# Fitting a nanobody to a surface of acids and hydrophobic side chains

How does a binder cover a surface where carboxylates lie right beside hydrophobic side chains? Nonpolar groups benefit from burial, while an acid stripped of its water needs a hydrogen bond or a positive charge in return. That was the problem posed by our target, a toxin from Alphaproteobacteria, or possibly one domain of it. Every structure and binding change here came from a model that predicted and scored the interface, with nothing measured at the bench.

Here was the target: MPAEERYSLRLTPQAEDDMEEIWLHGVAEWSPEQADRYIDGITAVFDLLCAMPGIARERPEFNPPVRIHPSGAHLIIYRTIGVRLDVLRVLGGRQNWPILLEVLE

And here was the starting nanobody: ELQLVESGGGLVQAGGSLTVSCAASGDIFSIKKMGWSRQAPGKERELVAEIYFFGLTNYADTVKGRFTISRDNAKNTLYLQMNSLKPEDTAMYYCAANSRRGSDNYEHWGQGTQVTVSG

I'll number each chain sequentially, without an antibody numbering scheme. At the start, the binder's CDR1 lysines, K32 and K33, formed salt bridges with target E16, and K32 also reached D17. In CDR2, Y52 hydrogen-bonded to target E16, while F53, F54 and L56 met mostly nonpolar side chains. In CDR3, R101 paired with target E20 and E21.

## Round 1: F53V and L56V

Two CDR2 edits, F53V and L56V, gave a predicted loss. Binder F53 had rested against target M19, E20 and W23, and L56 against target L9. The variant could not be placed reliably, so I can only infer that the shorter valines fell short of those partners. The starting design stayed.

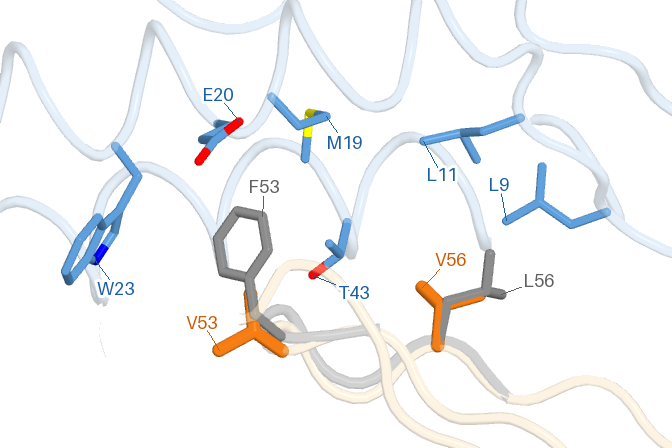
L56V and F53V are overlaid on the earlier pose, with old side chains gray, new ones orange, and target L9, L11, M19, E20, W23 and T43 blue. These views use one predicted model apiece and draw its polar contacts as dashes; the description keeps to bonds found in a majority of the models.

## Round 2: L56P and G102H

L56P in CDR2 with G102H in CDR3 was inferior by the score and was dropped. Binder L56 had touched target L9, and the G102 backbone had hydrogen-bonded to target D17. No dependable pose emerged. Adding proline and removing glycine both restrict a backbone, which may have distorted the loops.

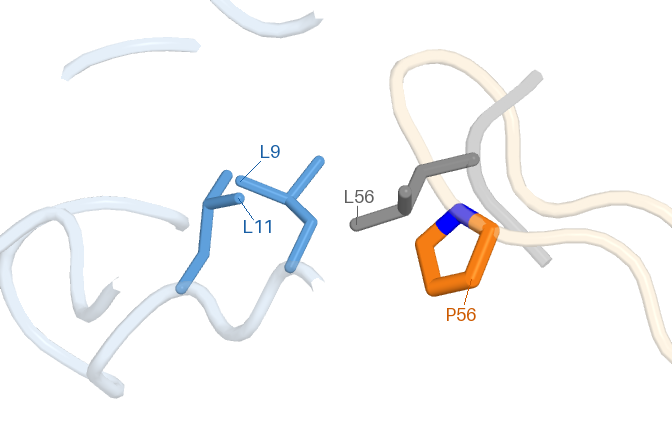
L56P is shown with target L9 and L11.

## Round 3: F53H and N58L

F53H and N58L, both in CDR2, produced a predicted gain and were carried forward. Binder H53 gave up the phenylalanine's contacts with target M19 and W23 but hydrogen-bonded to E20. L58 settled against target L9, which the asparagine had only grazed.

The pose also shifted. Binder F54 moved onto target E20 and W23, and both CDR1 lysines lost their original salt bridges, with K32 finding target E20 instead. Each edit plausibly suited its neighbor, a donor beside an acid and a leucine beside a leucine, but I can't divide the credit.

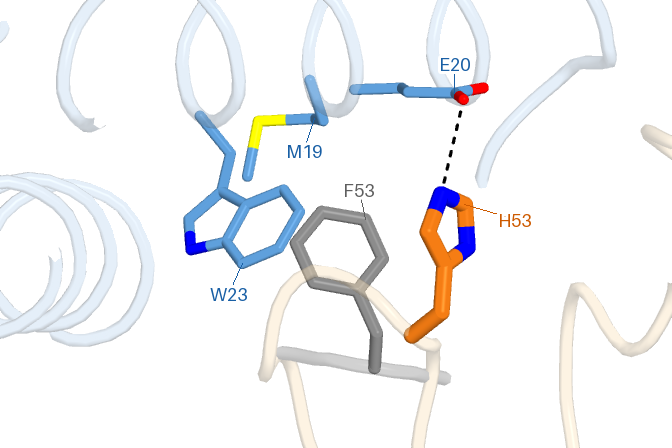
F53H is shown with target M19, E20 and W23.

## Round 4: L56M and S103D

With L56M in CDR2 and S103D in CDR3, the design was far superior by the score, and both edits were kept. Binder M56 touched target L11, T43 and F46, just as leucine had after the shift, and position 103 had no lasting contact before or after. Elsewhere, binder R101 gained contact with target P13, and K32 lost its bridge to target E20. Methionine's flexibility may have improved the fit, but these contacts don't explain so large a change.

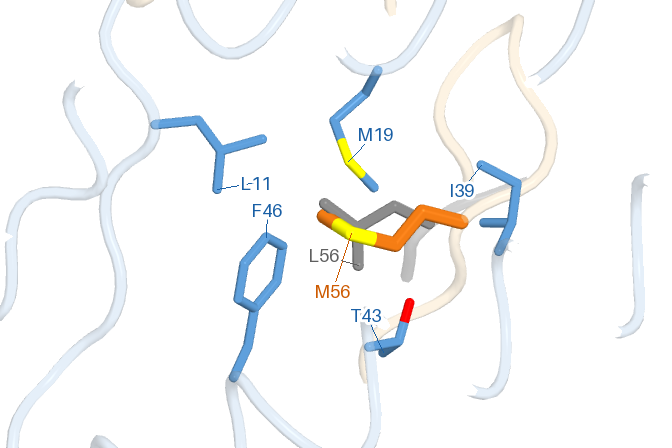
L56M is shown among target L11, M19, I39, T43 and F46.

## Round 5: Y52M and R101Y

Y52M in CDR2 and R101Y in CDR3 brought a large predicted loss, and neither was retained. Binder Y52 had leaned on target E16, while R101 had lain along target P13, E16 and D17, forming salt bridges with D17 and E20. The new pose was uncertain, and disturbing either set of contacts could have been responsible.

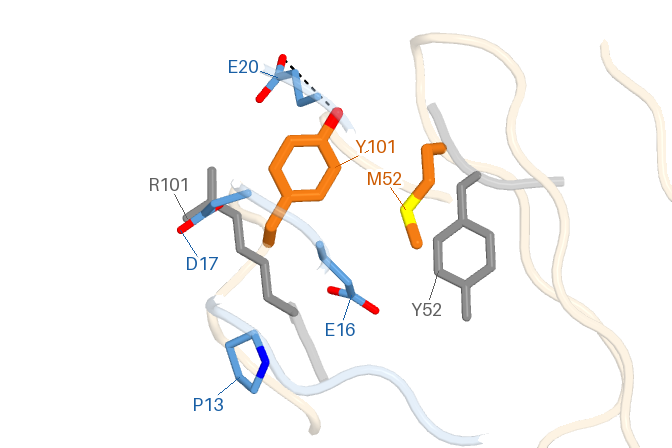
R101Y and Y52M are shown with target P13, E16, D17 and E20.

## Round 6: H53Y and R101Y

Pairing H53Y in CDR2 with R101Y proved far inferior by the score, so the round 4 design stood. The edits removed the binder histidine that hydrogen-bonded to target E20 and the arginine that paired with the same acid. Changing both partners together may have been too disruptive, though there was no trustworthy pose to check.

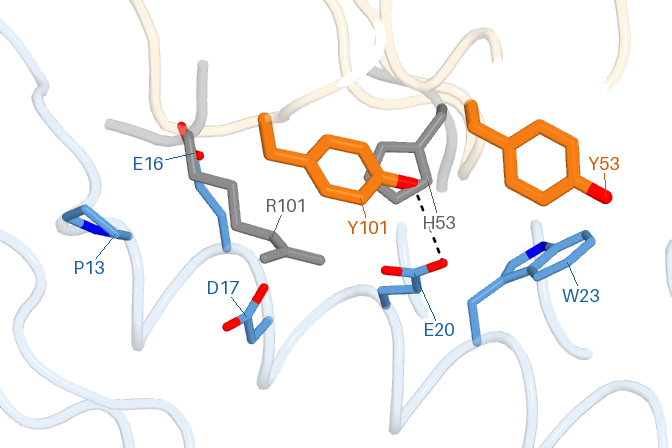
R101Y and H53Y appear beside target P13, E16, D17, E20 and W23.

## Round 7: F29S and R101Y

F29S in CDR1, together with R101Y, yielded a large predicted gain and became the best design so far. Binder Y101 lost the arginine's salt bridges but lay across target P13, E16, D17 and E20, hydrogen-bonding to E20. Binder K32 and K33 regained bridges to target E20 and E16, respectively. There were apparent costs: binder E50 approached the like-charged target E16, G102 lost a backbone hydrogen bond to that acid, and M56 left target L11 and F46.

Notice that R101Y had now appeared in two losses and a gain. Perhaps it needed binder Y52 and H53 intact. Or F29S may have helped indirectly, although neither residue at 29 held a steady contact.

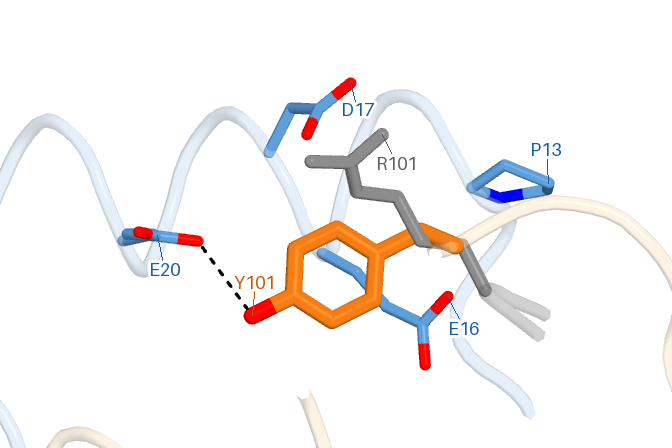
R101Y is shown against target P13, E16, D17 and E20.

## Round 8: F54N and M56N

The CDR2 edits F54N and M56N were far inferior by the score and were discarded. Binder F54 had covered target M19, E20 and W23, and M56 had covered target M19, I39 and T43. The model found no convincing arrangement, probably because small polar amides were poor partners for this largely nonpolar patch.

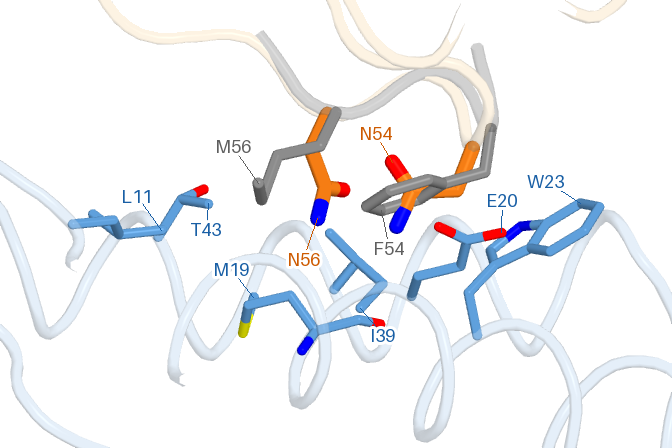
F54N and M56N are overlaid on the earlier pose near target L11, M19, E20, W23, I39 and T43.

## Round 9: F54H and Y101M

F54H in CDR2 and Y101M in CDR3 led to a steep predicted loss, leaving the best design so far unchanged. Histidine offered a more polar ring to target M19 and W23, and methionine lacked the tyrosine hydroxyl available to target E20. Either could have mattered, but the pose was unresolved.

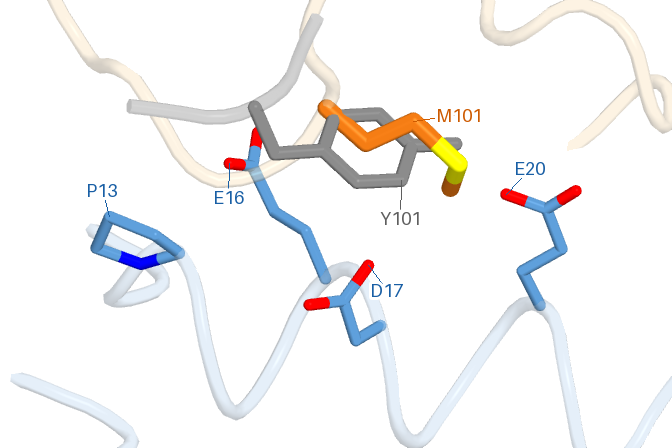
Y101M is overlaid on the earlier pose with target P13, E16, D17 and E20.

## Round 10: Y52F and L58F

Y52F and L58F, both in CDR2, made the design far inferior by the score and were set aside. Binder F52 still touched target E16 but, lacking a hydroxyl, lost the hydrogen bond. F58 kept target L9 and lost L11. The bridge from binder K33 to target E16 and the hydrogen bond from H53 to target E20 also disappeared. New nonpolar contacts by binder H53 and M56 apparently did not compensate.

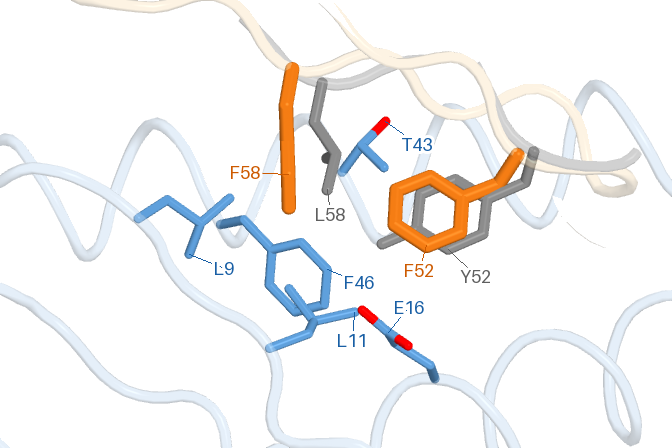
L58F and Y52F are shown with target L9, L11, E16, T43 and F46.

## Round 11: M56D and Y101L

For M56D in CDR2 with Y101L in CDR3, the predicted loss was large, and the pair went no further. With no reliable placement, we have only chemistry to go on. Aspartate would have brought a charge to target M19, I39 and T43, where methionine had sat, and leucine could not replace the tyrosine's hydrogen bond to target E20.

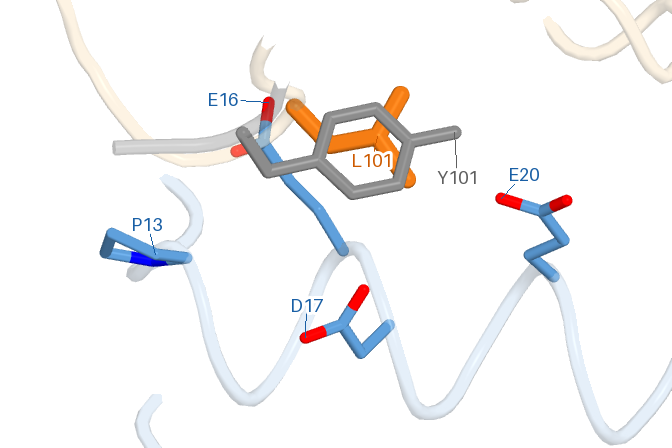
Y101L is overlaid on the earlier pose beside target P13, E16, D17 and E20.

## Round 12: K32R and L58T

K32R in CDR1 and L58T in CDR2 came out far inferior by the score and were not kept. In a shifted pose, binder R32 traded the lysine's bridge to target E20 for bridges to E16 and D17 and a hydrogen bond to the P13 backbone. T58 lost the leucine's hold on target L9 and L11, and M56 slid from target M19 and I39 toward L11 and F46. The extra polar contacts seemingly could not offset the lost packing or the shift.

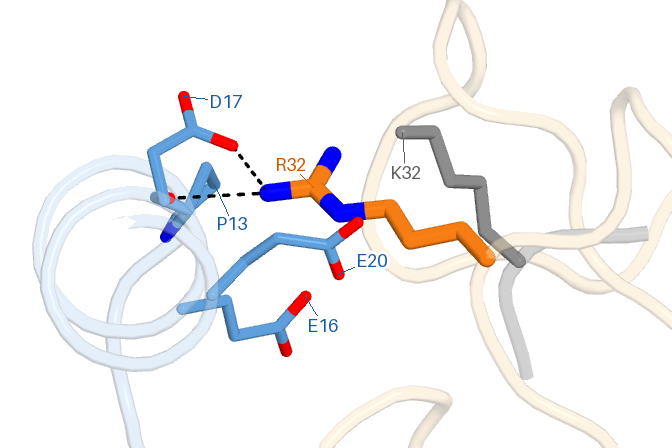
K32R is shown with target P13, E16, D17 and E20.

## Round 13: Y52R and D104N

Y52R in CDR2 plus D104N in CDR3 registered a large predicted loss, so the round 7 design remained. Binder Y52 had hydrogen-bonded to target E16, and D104 had formed a salt bridge with target R10. Arginine beside an acid sounds attractive, but its shape may not have fitted, and asparagine removed the charge facing R10. The pose was too uncertain to settle the matter.

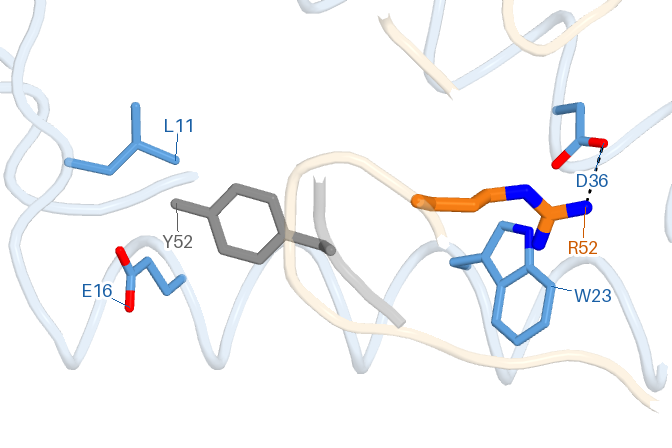
Y52R is shown with target L11, E16, W23 and D36.

## Round 14: K32N and G102I

The variant carrying K32N in CDR1 and G102I in CDR3 was far inferior by the score and was dropped. Asparagine could not preserve the salt bridge from binder K32 to target E20. G102 had only brushed target P13, and isoleucine may have crowded or stiffened that loop, though no clear pose was available to show it.

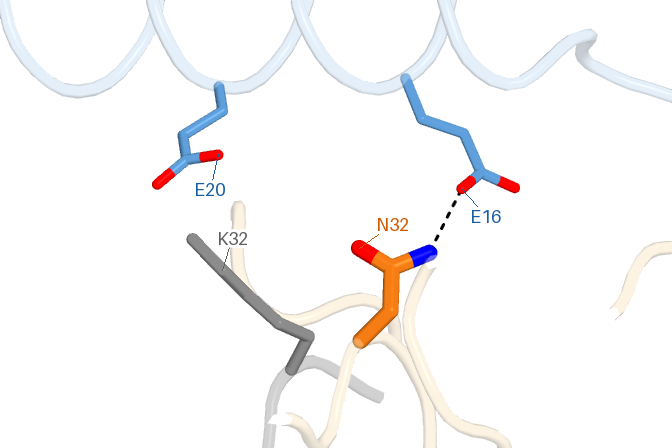
K32N appears beside target E16 and E20.

## Round 15: H53F and M56L

H53F and M56L restored two starting CDR2 residues, at a large predicted loss. Binder F53 touched target W23 instead of hydrogen-bonding to E20. L56 met target L11, T43 and F46, whereas methionine had reached M19 and I39. Binder K33 also lost its bridge to target E16, and L58 its contact with target L11. This agreed with rounds 3 and 4 without isolating either edit, and H53 and M56 stayed.

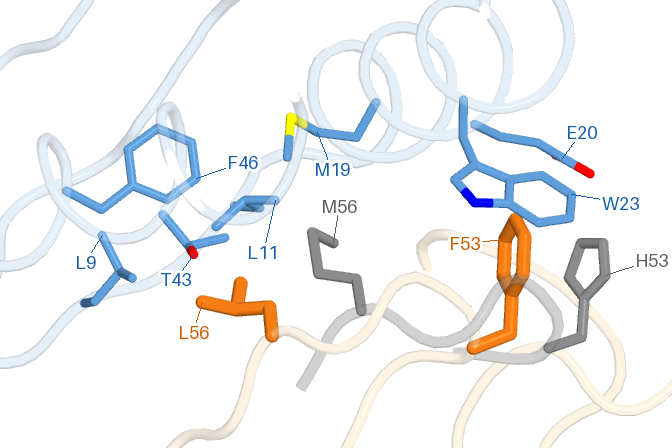
M56L and H53F are shown among target L9, L11, M19, E20, W23, T43 and F46.

## Round 16: H53F and F54R

The neighboring CDR2 edits H53F and F54R were far inferior by the score, and neither was adopted. They removed the binder histidine's hydrogen bond to target E20 and put a charge where F54 had met target M19 and W23. Reversing that polar and nonpolar pattern probably mismatched the surface, although the variant could not be positioned with confidence.

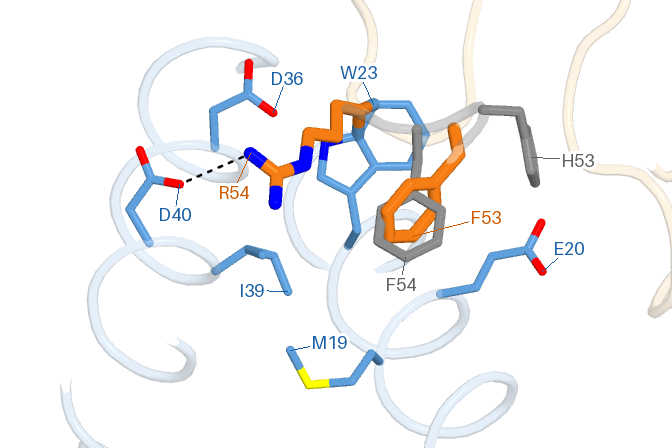
F54R and H53F are shown with target M19, E20, W23, D36, I39 and D40.

## The design with F29S, F53H, L56M, N58L, R101Y and S103D

The overall best came from round 7. It was far superior to the start by the score, and its interface was predicted with confidence.

Here was its sequence: ELQLVESGGGLVQAGGSLTVSCAASGDISSIKKMGWSRQAPGKERELVAEIYHFGMTLYADTVKGRFTISRDNAKNTLYLQMNSLKPEDTAMYYCAANSRYGDDNYEHWGQGTQVTVSG

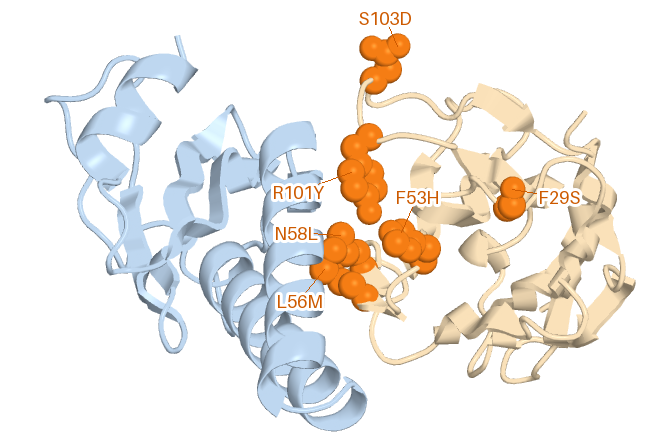
The whole final complex is shown with the target pale blue, the binder pale orange, and side chains that differ from the start as orange spheres.

So what did this target want? The predictions favored a hydrophobic strip on the binder's CDR2: aromatic F54 against target M19 and W23, flexible M56 against target M19, I39 and T43, and aliphatic L58 against target L9 and L11.

Beside that strip, they favored rings able to pack and hydrogen-bond at once, with binder Y52 at target E16, and H53 and Y101 at target E20. The binder's K33 and K32 supplied positive charge to those same acids. Further salt bridges joined binder D104 to target R10, and the untested framework residues D61 and K64 to target R6 and D47. Binder S29 and D103 came along with gains, but their roles remained unexplained.

Because the edits came in pairs, these preferences are inferences. With that caution, the predictions argued against polar, charged or shortened side chains on the hydrophobic strip, against removing hydrogen-bond donors beside the acids, and against assuming that an acidic surface will reward every added arginine.